# Side-chain changes in a nanobody against a nucleotidyl transferase domain protein

The target was a polymerase nucleotidyl transferase domain-containing protein from Candidatus Uhrbacteria, possibly a single domain of it. The binder was a 118-residue nanobody (VHH).

Target sequence: MTRALLEQVRNLQIPLGSYVLFGSAPMGVRGMREIKGVDIVVIPEVFEDFKKKPDWVFEIKPNGSECLRQGSLEMFHGWWPGEWDVAKLIAEADLLEGLPFVRLEEVKRWKQMRNSDKDKVDLQLIASYQGL

Starting nanobody: QVQLQESGGGLVQAGGSLRLSCAASGSLSNVLLRGWYRQAPGKEREFVAAIFSTGITAYADSVKGRFTISRDNAKNTVYLQMNSLKPEDTAVYYCAVRKLTDSNTAYWGQGTQVTVSS

Structure prediction before any mutation:
């Protein structure tokens, strides 16, 4: 499941430097757990280009965030909660299997801020992976 | 191995401009990006700007609109044009190269001091 989702992202052929994979995908690529979807954070130009595509459905999330959806793929031009510099996330991304992932430290910081029950479980998985 | 040498730092008045250069030598295959970071005293090194192998540029929010990154592939050199400088831009500026490898190999220069006086 995780590998098939990552192949779907690869097939989008979004140029390196214009996107980064956030959410649970940085955990999924490292085998910490399976993921059911991929969150793609993009520069505004890419978001506007994809918004024009008929197989990408525009949605506004309950928190007001703009999202484009294609099946199990979601695309954003920002991230929440907290303040996130998308350009920095992209420039500092971990390149794994040819795809850019938000650094695990940033995923940890995000989950600590959101602090849902699922995030608490994920934080334990991250700690075990880092040997902490 | 990649060797990086920064130049062009110095003292400048607020509102002024500087152009930093970063010459690279050694193994320059499979570059993902070339970029600039900076570190002010007592602070962590922070991202400033990058240019990816795709040609896409990225800028930290604090410098967007004032700084421009560019490259000259024939000279293996990257430039940072810094305009409208502020005292807050005072830092040691480091150039960096990141390669496409899964090891996330990063190479750093020795740094060049930029000081912006009011």
């Amino acid at each position: 499941m995780t590998r098939a989702l990552l192949e779907q992202v690869r097939n989008l052929q979004i140029p390196l430097g214009s996107y980064v994979l956030f959410g649970s995908a940085p955990m999924g690529v490292r085998g910490m757990r399976e993921i059911k979807g991929v969150d793609i954070v993009v520069i505004p130009e890419v978001f506007e280009d994809f918004k024009k595509k008929p197989d990408w459905v525009f949605e506004i999330k309950p928190n007001g965030s703009e999202c484009l959806r294609q099946g199990s793929l979601e695309m954003f031009h920002g991230w929440w909660p907290g303040e996130w510099d998308v350009a920095k996330l992209i420039a500092e991304a971990d390149l794994l299997e040819g795809l850019p992932f938000v650094r695990l430290e940033e995923v940890k910081r995000w989950k600590q801020m959101r602090n849902s029950d699922k995030d608490k479980v994920d934080l334990q998985l991250i700690a075990s992976y880092q040997g902490l | 191995q990649v060797q990086l040498q920064e130049s062009g730092g110095g003292l400048v008045q607020a509102g002024g401009s500087l152009r930093l250069s970063c010459a690279a030598s050694g193994s320059l295959s499979n570059v993902l990006l070339r970029g600039w970071y900076r570190q002010a005293p007592g602070k962590e090194r922070e991202f400033v700007a990058a240019i990816f192998s795709t040609g896409i540029t990225a800028y930290a929010d604090s410098v967007k609109g004032r700084f421009t990154i560019s490259r000259d592939n024939a000279k293996n050199t990257v430039y940072l044009q810094m305009n409208s400088l502020k005292p807050e831009d005072t830092a040691v500026y480091y150039c960096a190269v990141r390669k496409l490898t899964d090891s996330n190999t990063a190479y750093w220069g020795q740094g060049t001091q930029v000081t912006v006086s009011s």

All structures and binding outcomes here were predicted by computer, and none was measured. Residues are numbered sequentially along each chain, without an antibody numbering scheme.

The site comprised a target loop around L16 and G17, a helix bearing A87, K88, I90, A91 and E92, and the following stretch from A93 to L95. The nanobody's CDR2 lay against the loop and helix, CDR1 touched target L16 and A91, and framework residues Y37 and F47 rested on the helix. CDR3 formed hydrogen bonds to the target backbone at A91, A93 and L95. Each trial was made from, and compared with, the best design so far, called the parent.

## Trial 1: L33E + F52Q

L33E + F52Q was predicted to bind far worse than the starting design. In the parent, binder L33 had packed against target A91, and binder F52 against L16, G17, I90 and A91. The variant could not be placed reliably. Polar side chains probably suited this nonpolar surface poorly, although the two changes were not separated.

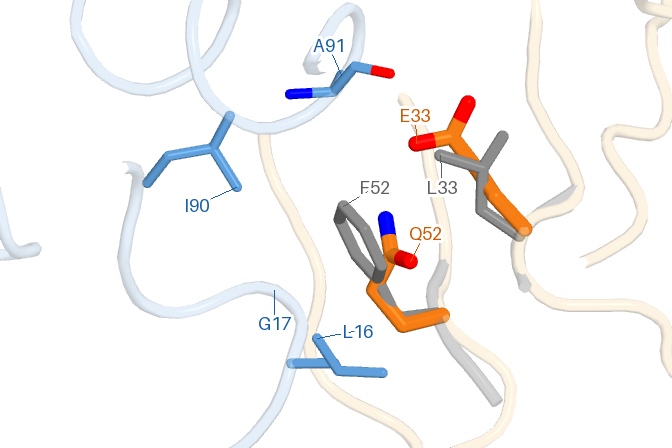
L33E + F52Q is overlaid on the parent's pose, with old side chains in gray, new ones in orange, and target L16, G17, I90 and A91 in blue. Only one of the repeated predictions is pictured each time, with dashes for its possible hydrogen bonds; a bond that most other predictions lack is treated as absent in the text.

## Trial 2: R98S

With R98S, predicted binding was much worse. R98 in CDR3 had donated hydrogen bonds to the backbone of target A91 and A93, at the end of the helix. No dependable complex emerged for the variant, and serine was presumably too short to reach those carbonyls.

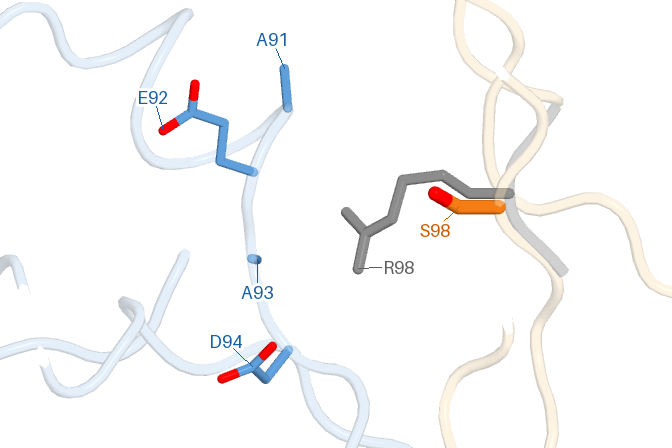
R98S is shown beside target A91, E92, A93 and D94.

## Trial 3: L33P

L33P was also predicted to bind far worse. Leucine at this CDR1 position had rested on target A91, whereas the proline variant had no well-defined binding mode. Proline may have both removed that packing and distorted the loop, since it restricts the backbone and lacks an amide hydrogen.

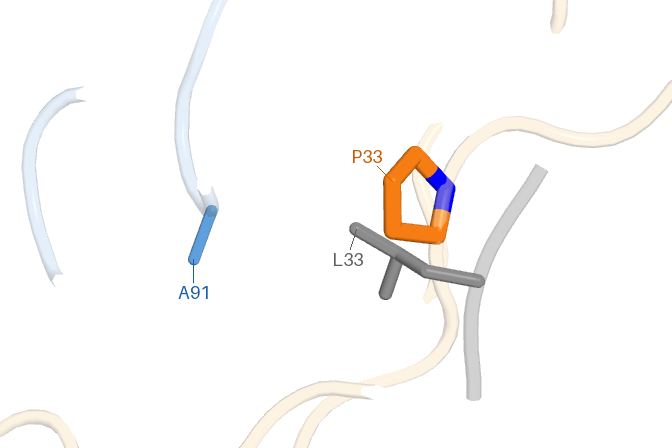
L33P is shown with target A91.

## Trial 4: I56L

The I56L variant was predicted to bind much worse than its parent. I56 in CDR2 had lain against target G17, and with leucine the nanobody's position became uncertain. The two side chains match in size and are similarly hydrophobic, which pointed to shape. Isoleucine branches next to the backbone and may have fitted more closely against the glycine.

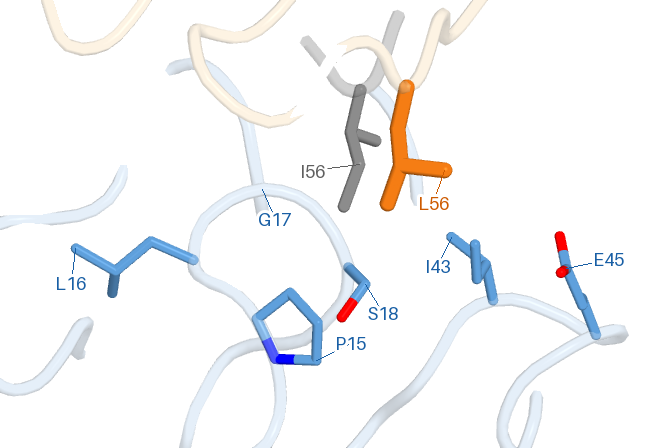
I56L is shown near target P15 to S18, I43 and E45.

## Trial 5: F52H

F52H made predicted binding far worse. Binder F52 had bridged the target loop, at L16 and G17, and the helix, at I90 and A91. Histidine kept a flat ring but gave no trustworthy placement. The pocket therefore appeared to need the larger, more hydrophobic ring, a reading consistent with the glutamine variant in trial 1.

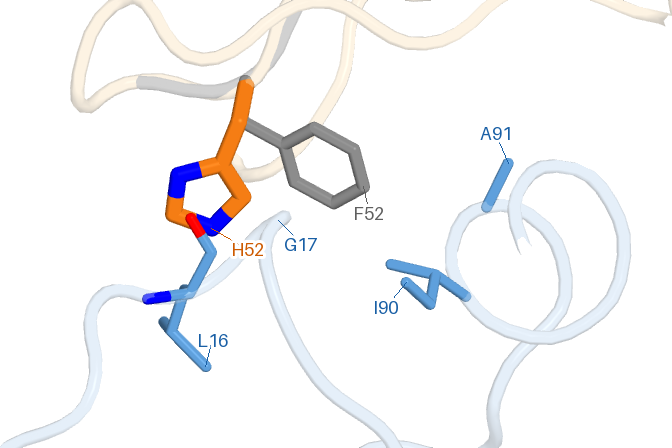
F52H is overlaid on the parent's pose among target L16, G17, I90 and A91.

## Trial 6: I56V + R98Y

Together, I56V + R98Y were predicted to bind far worse. The parent's I56 had touched target G17, and its R98 had bonded to the backbone of A91 and A93. The new contacts could not be established. Losing arginine could have been enough, given trial 2, so the effect of valine remained unknown.

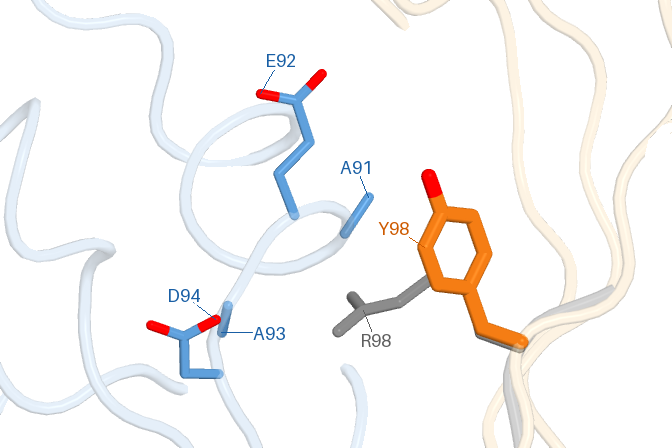
R98Y is overlaid on the parent's pose beside target A91 to D94.

## Trial 7: T54N + Y59R

T54N + Y59R was predicted to bind better and became the new parent. In CDR2, N54 kept threonine's hydrogen bond to the backbone of target L16 but not its packing on that residue. Binder R59, like the tyrosine before it, only grazed target D85 and A87, and binder F52 lost its contact with A91.

These contacts did not explain the gain. A positive charge near target D85 may have helped, but neither change was tested alone.

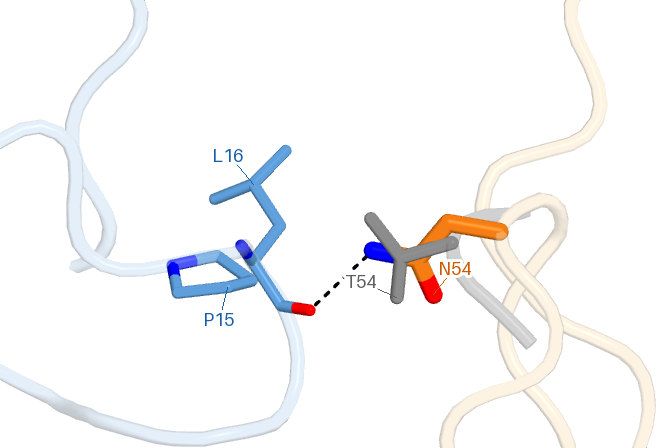
T54N is shown with target P15 and L16.

## Trial 8: N54D + R59Y

For N54D + R59Y, the prediction was much worse binding. Binder N54 had bonded to the backbone of target L16, while R59 had lain at the edge of D85 and A87. The variant found no reliable position on the target.

Because tyrosine was restored at 59, it differed from the starting design only by aspartate in place of T54, which cast suspicion on that residue. Threonine and asparagine can donate a side-chain hydrogen bond to a backbone carbonyl, whereas charged aspartate cannot.

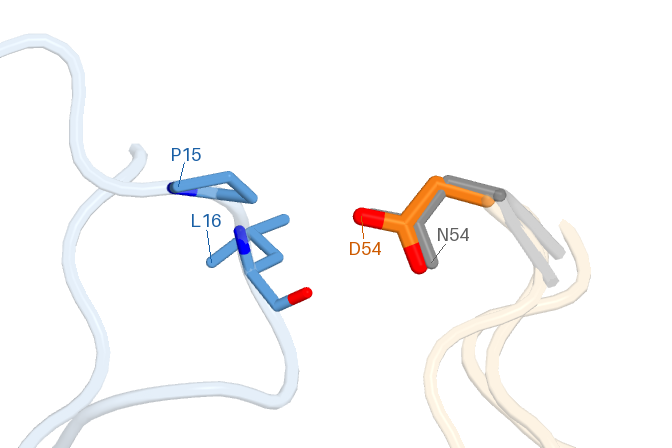
N54D is overlaid on the parent's pose next to target P15 and L16.

## Trial 9: I56K

I56K was predicted to bind far worse. In this parent, I56 had packed against target P15 and G17, and the lysine variant left the complex unresolved. A long, charged side chain was probably a poor substitute on this compact nonpolar patch. Like leucine, it also lacked isoleucine's branch at the β carbon.

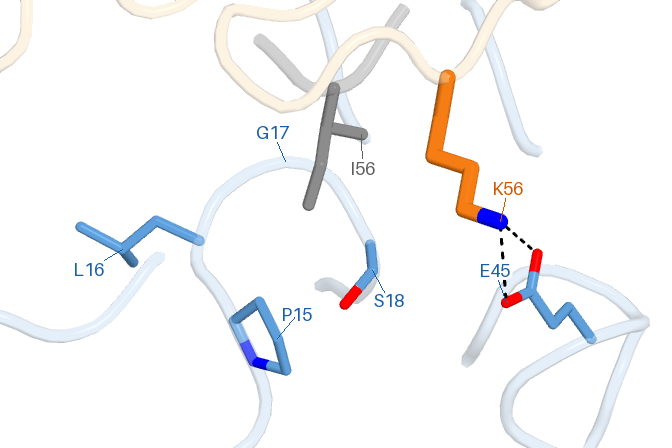
I56K is shown near target P15 to S18 and E45.

## Trial 10: L100R

L100R improved predicted binding and was carried forward with N54 and R59. Leucine at this CDR3 position had only brushed target L95 in the parent, whereas arginine packed against it. The longer side chain probably supplied reach, since arginine's methylene groups can lie against a hydrophobic residue while its charged tip stays solvated.

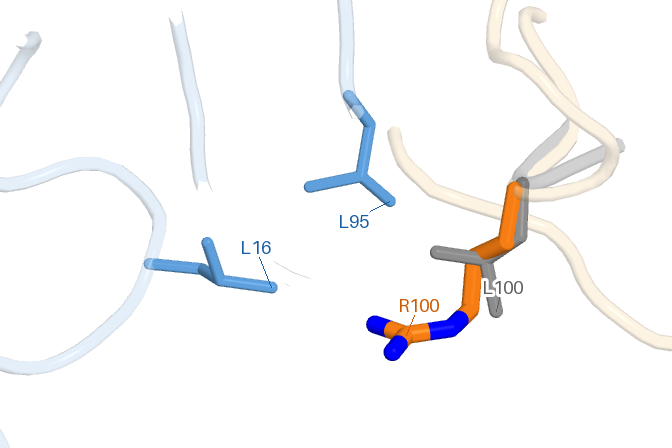
L100R is shown with target L16 and L95.

## Trial 11: S103W

The S103W variant was predicted to bind much worse. In the parent, S103 in CDR3 had sat against target D94 and L95 and formed a hydrogen bond to the L95 backbone. No credible arrangement was obtained with tryptophan, whose bulky ring probably could not fit where a small polar residue had approached the strand so closely.

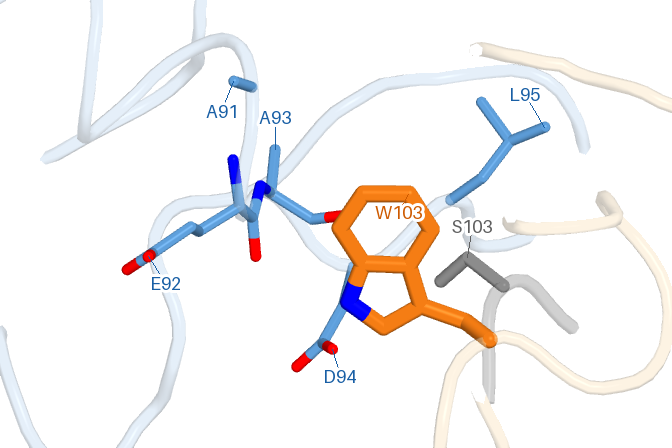
S103W is overlaid on the parent's pose along target A91 to L95.

## Trial 12: L32A

Predicted binding was far worse with L32A. L32 in CDR1 had made only marginal contact with target L16, and alanine made similarly marginal contact with L95. Elsewhere, binder F52 gained packing on target L16, but R100 lost its packing on L95. The direct contacts were too slight to explain the result, so L32 may instead have supported the neighboring CDR3.

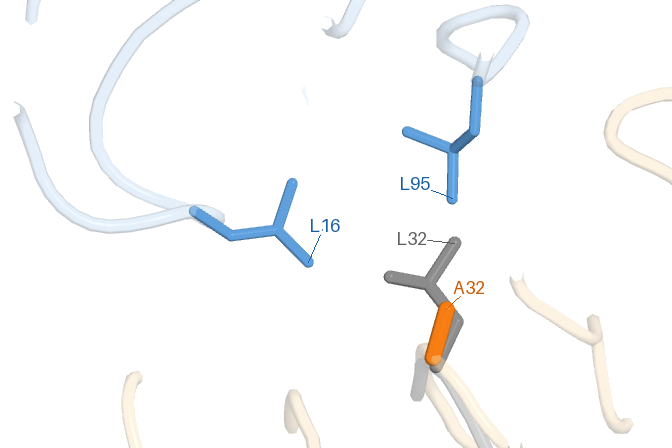
L32A is shown with target L16 and L95.

## Trial 13: N54E + R98H

N54E + R98H was predicted to bind far worse. Binder N54 had bonded to the backbone of target L16, and R98 had bonded to that of A91 and A93 while packing on E92. The variant's contacts were too uncertain to read. Either change could have been responsible, as glutamate cannot donate a side-chain hydrogen bond and histidine lacks arginine's reach.

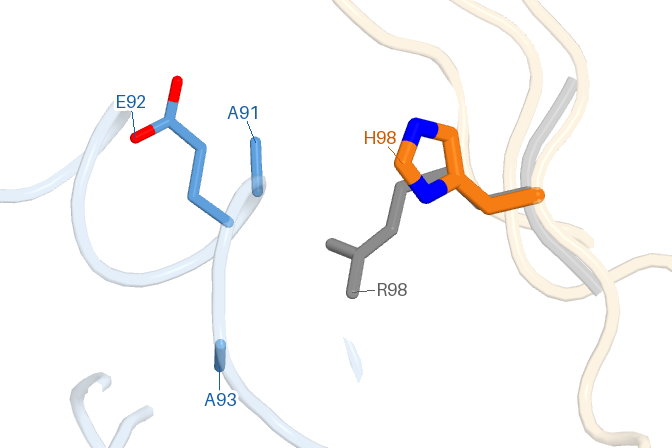
R98H is overlaid on the parent's pose beside target A91, E92 and A93.

## Trial 14: A58L

A58L was predicted to bind better and joined N54, R59 and R100 in the parent. Alanine at this CDR2 position had touched only target A87. Leucine kept that contact and extended to I90 and A91, while binder F52 gained packing on L16. The larger side chain appeared to fill spare room over the hydrophobic face of the helix.

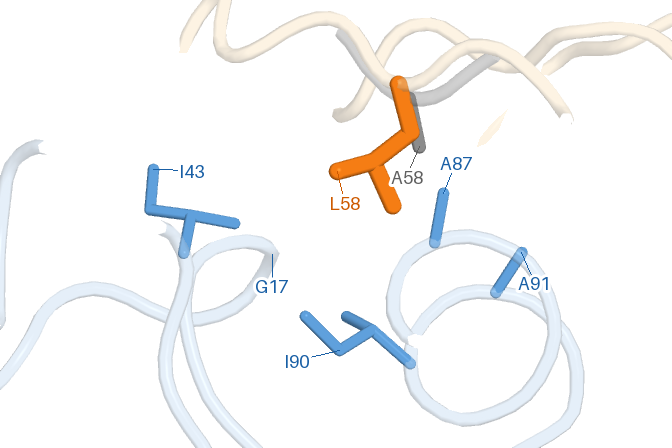
A58L is shown with target G17, I43, A87, I90 and A91.

## Trial 15: L58F

With L58F, the nanobody was predicted to bind much worse. Binder L58 had fitted against target A87, I90 and A91, but the phenylalanine variant could not be positioned with confidence. The space was apparently limited, with alanine underfilling it and a rigid aromatic ring exceeding it.

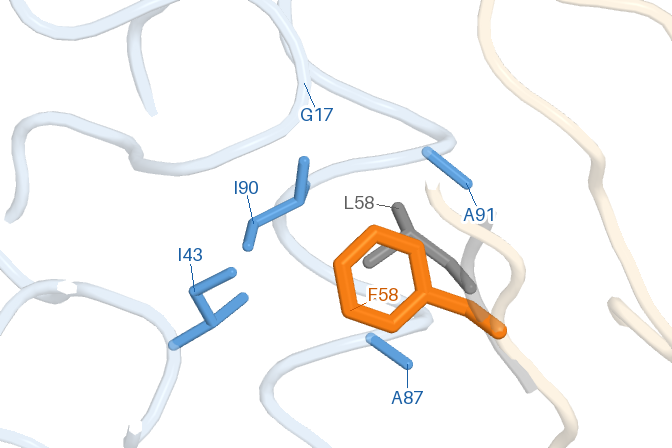
L58F is shown with target G17, I43, A87, I90 and A91.

## Trial 16: N54S + I56T

N54S + I56T was predicted to bind worse. Binder S54 lost asparagine's hydrogen bond to the backbone of target L16 and scarcely reached that residue. Binder T56 still packed on target G17 but no longer on P15. Both changes thinned contact with the loop, and their shares were not separable. Threonine's β branch may explain why this variant kept a defined pose when those with leucine or lysine at 56 did not.

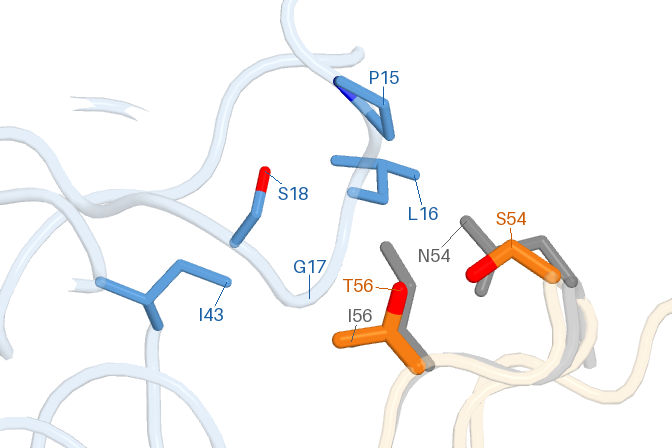
N54S + I56T is shown near target P15 to S18 and I43.

## Trial 17: R100K

R100K left predicted binding essentially unchanged, and the parent kept arginine. Lysine packed on target L95 as arginine had. The position thus seemed to suit a long, flexible, positively charged side chain, with no special need for the guanidinium group.

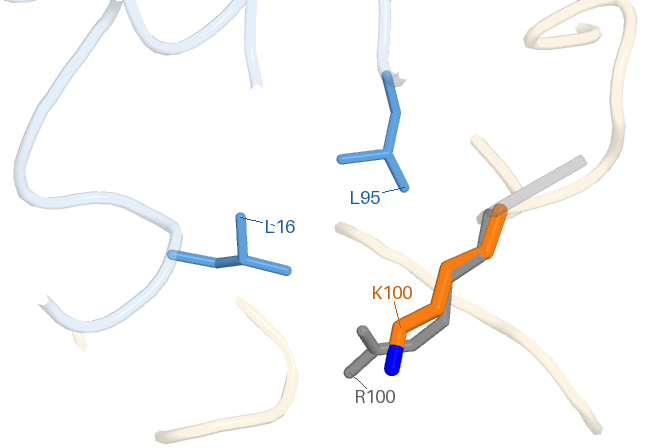
R100K is shown with target L16 and L95.

## The resulting design: T54N + A58L + Y59R + L100R

The best design carried T54N + A58L + Y59R + L100R. It was predicted to bind far better than the starting nanobody, and its interface was modelled with confidence.

Final nanobody: QVQLQESGGGLVQAGGSLRLSCAASGSLSNVLLRGWYRQAPGKEREFVAAIFSNGITLRADSVKGRFTISRDNAKNTVYLQMNSLKPEDTAVYYCAVRKRTDSNTAYWGQGTQVTVSS

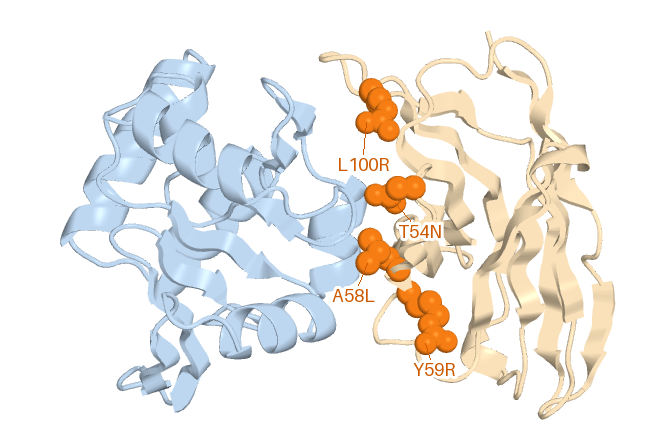
The whole final complex is shown with the target in pale blue, the binder in pale orange, and side chains that differ from the start as orange spheres.

## What the predictions favored at this site

The predictions favored a closely fitted hydrophobic center on the binder. F52 spanned the target's loop and helix, L33 met A91, β-branched I56 covered P15 and G17, and medium-sized L58 lay over A87, I90 and A91. Binder Y37 and F47 also contacted the helix, D61 met target D85, and N104 bonded to the L95 backbone, but none of these was varied.

Around that center, they favored hydrogen-bond donors able to reach the target backbone: arginine at binder position 98 for A91 and A93, and asparagine at 54 for L16, although the latter's gain came only together with R59. At position 100, arginine and lysine served about equally against target L95.

The changes to avoid were a polar residue at 52, proline at 33, leucine or lysine at 56, an aromatic ring at 58, tryptophan at 103, and the loss of R98. Acidic residues at 33 and 54 were also suspect, though each appeared only in paired changes. Finally, the predictions favored keeping binder L32, despite how little it touched the target.